The target was a putative intracellular protease/amidase (putative glutaminase) from Mycoplasmatota.

Target sequence: MKVLVILENKFNDVELVTPLSCLRRADESVEIDYFNPELTSVSSQYGVITIHNVKNSVNINDYDLLFVPGGPGAQSLRTDEVSLEMIKKFPNKIAAICDAPNTLREHDIIDETIQYSAYPSSWAKEFRSNNYQQSYVTNLLSTNKLITARCADAAMQLGYELVNHFYGAEGLEKVHLAMKATK

Starting minibinder: QIEITREVWQALYELAQQQVEAKIQEWGEDFSPEEERWFEAALEDFQELFELTAASDDSDEEKQAKLRRLAERILKFAFGKDAAPYIALLN

All structures were computed, and every statement about binding is a prediction drawn from a modelled interface, not a measurement.

## Round 1: A42R+E48M+L49Q

A42R+E48M+L49Q caused a large predicted loss, leaving no reliable binding pose. These helix 2 positions had supplied packing on target Q75, a salt bridge to target K10 and packing on target L39, respectively. Crowding by arginine and removal of the acid were both plausible causes.

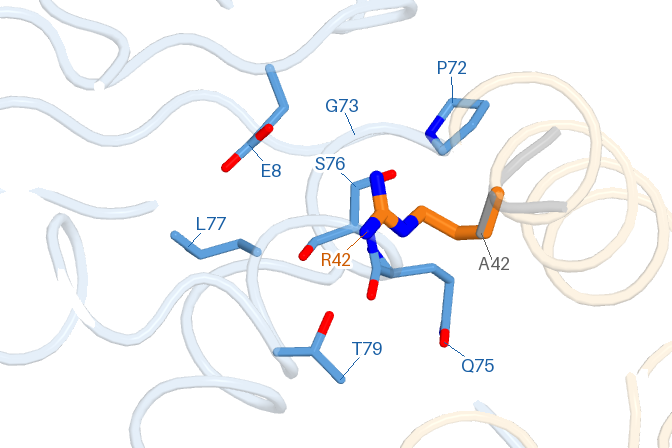
A42R overlaid on the earlier pose near target Q75 and S76, with the old side chain gray, the new one orange and target residues blue. Dashes in these pictures mark polar contacts in a single prediction; the text follows the consensus of the predictions, so the two can differ.

## Round 2: W27N+L49Y+K81W

With W27N+L49Y+K81W, predicted binding was weaker. In helix 1, asparagine lost the tryptophan's packing on target W123, although binder F31 now lay against that ring. Y49 still met target L39, and loop position 81 gave up only a glancing contact. The lost aromatic packing was the likeliest cost.

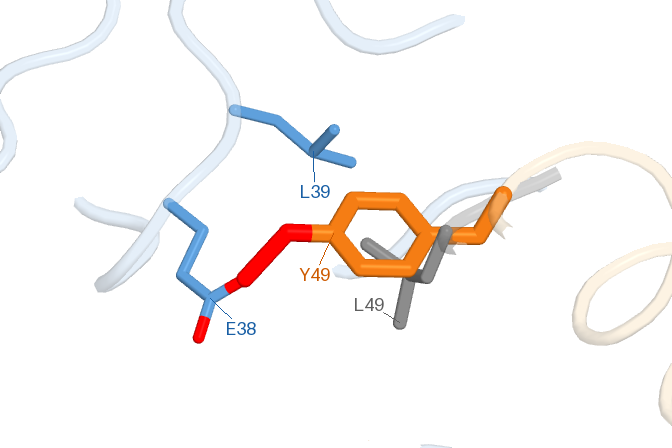
L49Y beside target E38 and L39.

## Round 3: E35D

E35D decreased predicted affinity. The helix 2 glutamate had packed on target S121 and S122 and hydrogen-bonded to both the side chain and backbone of S122. Aspartate kept the charge but lost S121 and the backbone bond, suggesting that reach mattered.

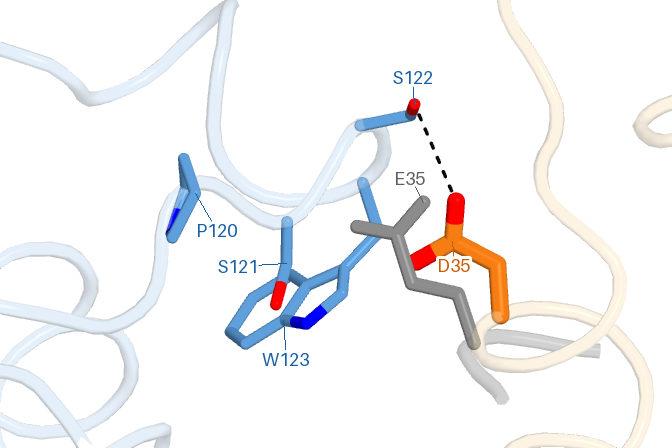
E35D beside target S121 and S122.

## Round 4: D30E

D30E left predicted binding essentially unchanged and was not kept. Either acid in this binder loop made a backbone hydrogen bond with target S122 and a salt bridge to target K125, so length seemed unimportant here.

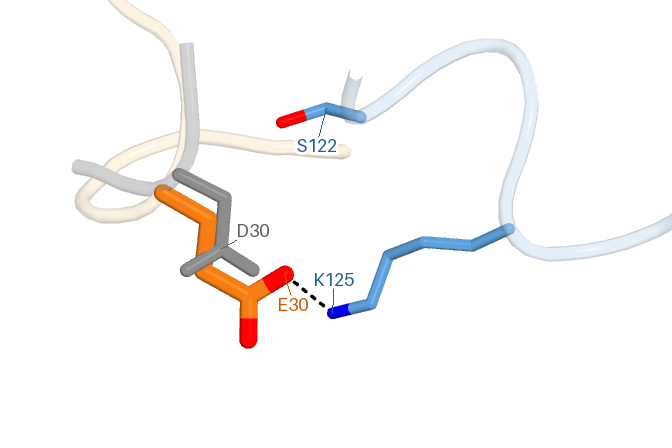
D30E with target S122 and K125.

## Round 5: W38M+D45Q+K76R

The modelled interface deteriorated with W38M+D45Q+K76R. In helix 2, tryptophan had covered target P72, D99 and Y119, whereas the narrower methionine reached only P72. Q45 kept a hydrogen bond to target S76 and met N9, but lost the K10 salt bridge. R76 preserved the pairing with target E81, which pointed suspicion at the other edits.

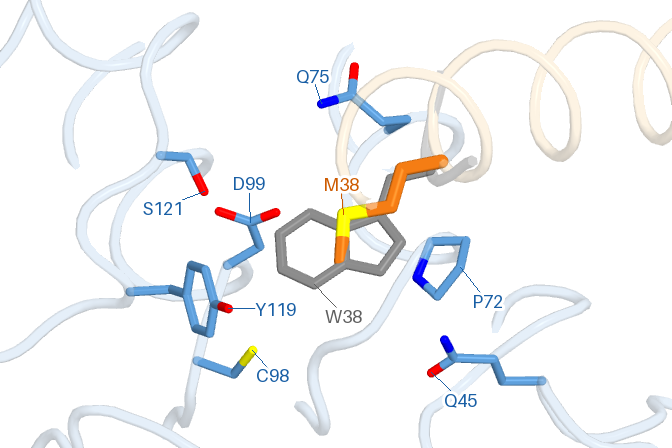
W38M among target P72, D99 and Y119.

## Round 6: A42G+D45N+K76G

A42G+D45N+K76G produced a predicted gain and became the current lead. N45 exchanged the salt bridge to target K10 for a hydrogen bond, kept its bond to S76 and added one to the N9 backbone. An amide can donate as well as accept, which may have suited this polar site. The glycines gave up packing on target Q75 and the salt bridge to target E81, while binder K81 paired with target E126. No edit could be credited alone.

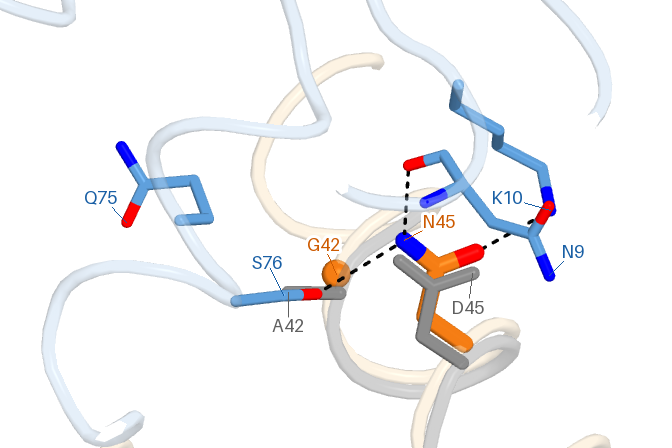
D45N and A42G near target N9, K10, Q75 and S76.

## Round 7: D58R+F77Y

D58R+F77Y made no appreciable difference to predicted affinity and was set aside. Loop position 58 stayed clear of the target, and in helix 3 tyrosine packed on target Q75 as phenylalanine had. Elsewhere, binder K66 gained a salt bridge to target E38, and binder W27 slipped off S122.

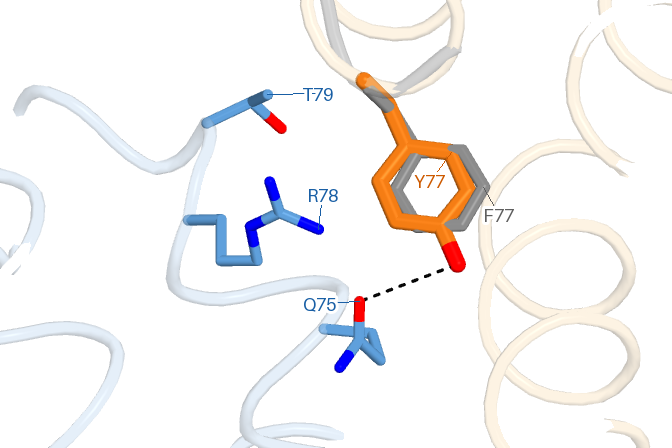
F77Y beside target Q75, R78 and T79.

## Round 8: W27D+E35L

W27D+E35L made the design far less likely to bind, by the model, and no dependable pose emerged. Aspartate removed the ring that had rested on target S122 and W123, and leucine could not reproduce the glutamate's hydrogen bonds to S122. Together they probably stripped this patch of its anchors.

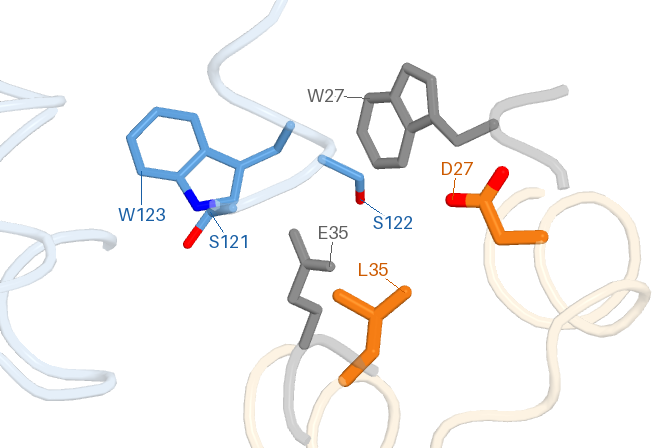
E35L and W27D near target S121, S122 and W123.

## Round 9: D30N+R69E

Predicted affinity decreased with D30N+R69E. N30 retained the backbone bond with target S122 but, being neutral, lost the salt bridge to K125. Helix 3 position 69 had no persistent contact before or after, although an acid there may have been repelled by target E38.

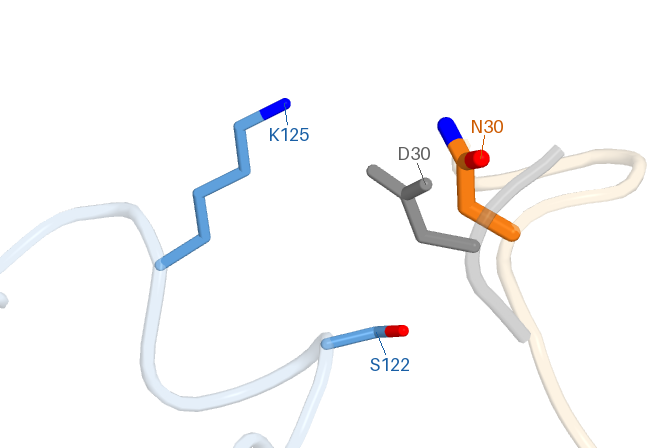
D30N with target S122 and K125.

## Round 10: D30E+A41G

D30E+A41G improved the modelled interface and was carried into the current lead. E30 reproduced the aspartate's contacts, while G41 in helix 2 largely withdrew from target K10 and P72. Binder W38 extended onto target G71 and C98, and binder E44 packed on K10, though binder R73 lost a hydrogen bond to T79. Since D30E had been neutral in an earlier background, removing the methyl group at 41 may have let the helix settle closer.

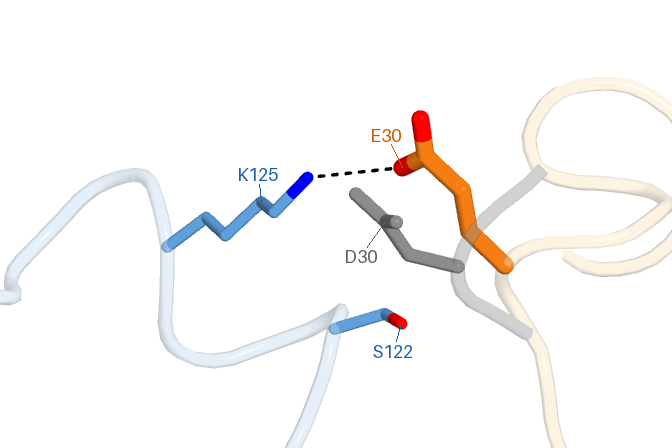
D30E alongside target S122 and K125.

## Round 11: E35T+F77W

E35T+F77W gave a predicted loss. W77 added a hydrogen bond to target Q75, but the short T35 lost hold of target S121 and S122. The pose shifted, and binder E34 took over those serines while binder E30 came away from S122 and K125. As in round 3, position 35 appeared to need glutamate's length.

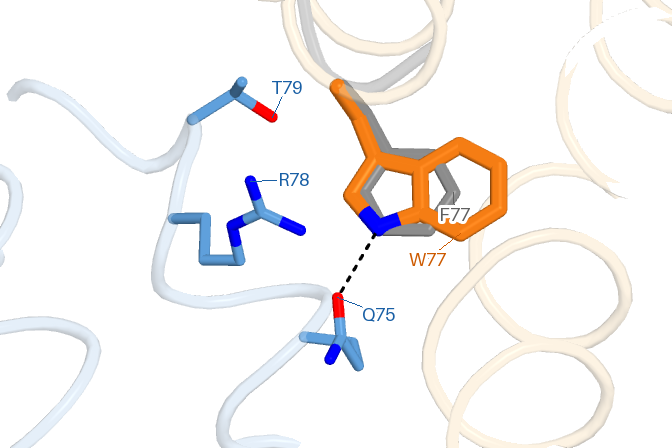
F77W near target Q75, R78 and T79.

## Round 12: N45Y+E48R+F77M

Predicted binding was much weaker with N45Y+E48R+F77M. Tyrosine traded the asparagine's hydrogen bonds to target N9, K10 and S76 for others to E8 and N36. R48 reached target L39 and S41 but forfeited the K10 salt bridge, while M77 still packed on Q75. The new contacts apparently could not compensate for releasing K10.

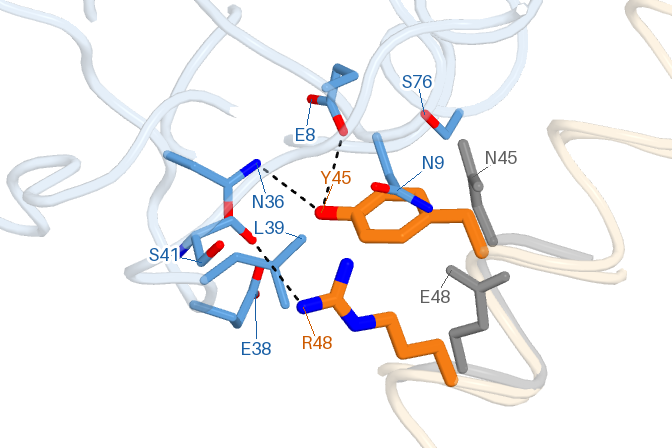
N45Y and E48R among target E8, N9, N36, L39 and S41.

## Round 13: F31V+G41D+N45E

F31V+G41D+N45E sharply decreased predicted affinity. Loop position 31 remained marginal. D41 packed on target K10 and P72 and formed a salt bridge to K10, but E45 lost the bonds to K10 and S76, and binder W38 left target G71. Larger side chains may have propped helix 2 away from the surface.

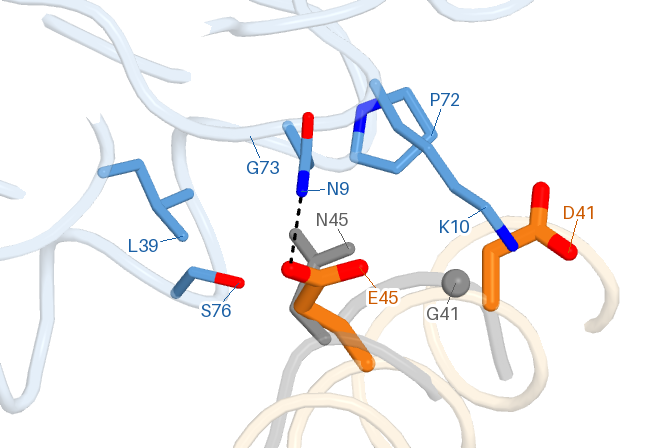
N45E and G41D near target N9, K10, P72 and S76.

## Round 14: R37K+F39E+R73A

The modelled interface deteriorated severely with R37K+F39E+R73A, which yielded no credible pose. R37 had only grazed target P72. In contrast, binder F39 had packed on target Q75 and W123, and R73 in helix 3 had hydrogen-bonded to the S76 and T79 backbone while packing on T79 and D80. Losing the ring, the long hydrogen-bond donor or both probably explained the result.

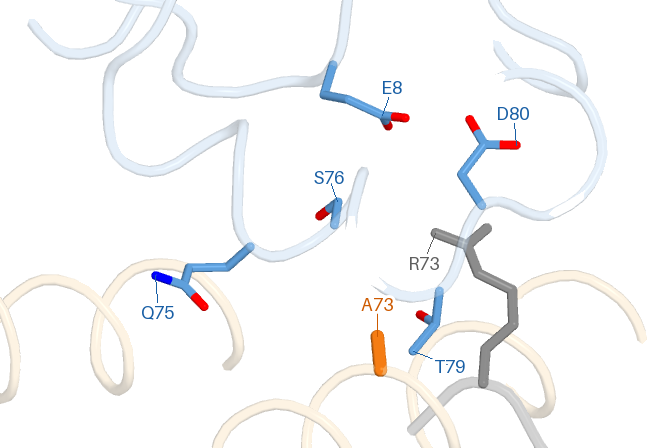
R73A near target S76, T79 and D80.

## Round 15: L52H

L52H made the design more likely to bind, by the model, and became the current lead. The helix 2 leucine had only brushed target E38 and L39. Histidine packed on L39 and hydrogen-bonded to the E38 backbone, suggesting that a polar ring suited this edge. Binder K66 also gained a salt bridge to E38, although the same pairing had accompanied no gain in round 7, and binder E44 stopped packing on K10.

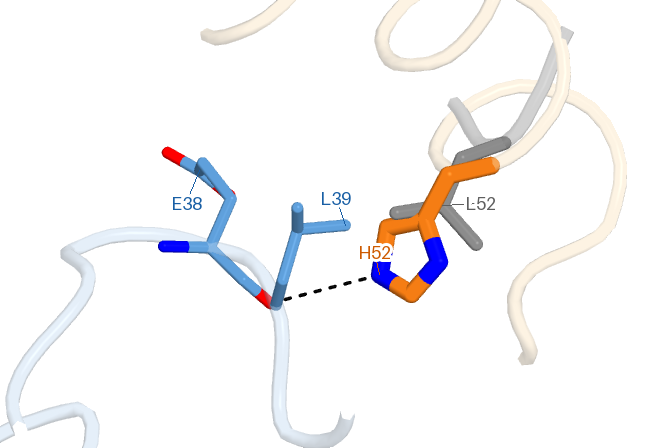
L52H beside target E38 and L39.

## What the predictions favor

The best design carried D30E+A41G+A42G+D45N+L52H+K76G, and its predicted binding was far stronger than at the start.

Final sequence: QIEITREVWQALYELAQQQVEAKIQEWGEEFSPEEERWFEGGLENFQELFEHTAASDDSDEEKQAKLRRLAERILGFAFGKDAAPYIALLN

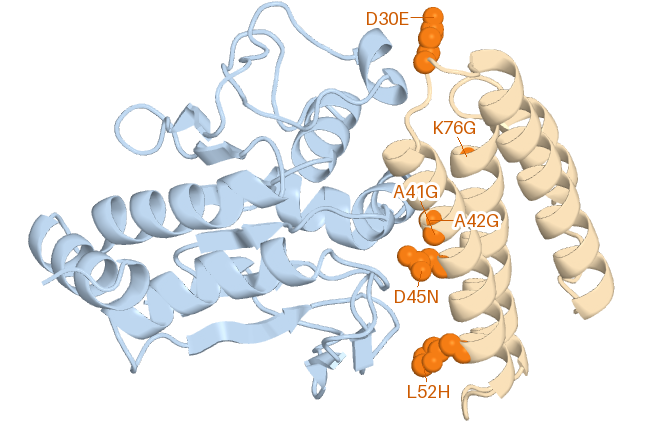
The final complex, with the target pale blue, the binder pale orange and side chains differing from the start as orange spheres.

Binder helix 2 carried most of the modelled interface. The predictions favored a broad aromatic at 38 over target P72, D99 and Y119, and aromatics at 27 and 39 against target W123. They favored glutamate at 35 to reach target S122, and either acid at 30. Around target N9, K10 and S76, the preferred arrangement was a compact amide at 45 with acids at 44 and 48, and glycines at 41 and 42. Histidine at 52 engaged target E38 and L39, supported from helix 3 by basic residues at 66 and 69. R73 held the target backbone around T79, and position 77 accepted phenylalanine or tyrosine against Q75.

The predictions argued against shortening the side chain at 35, adding bulk at 41, 42 or 45, removing the acid at 30 or 48, and giving up the aromatic anchors or R73. Most of these preferences were inferred from combined edits, and only those at 35 and 52, with the tolerance for either acid at 30, were tested alone.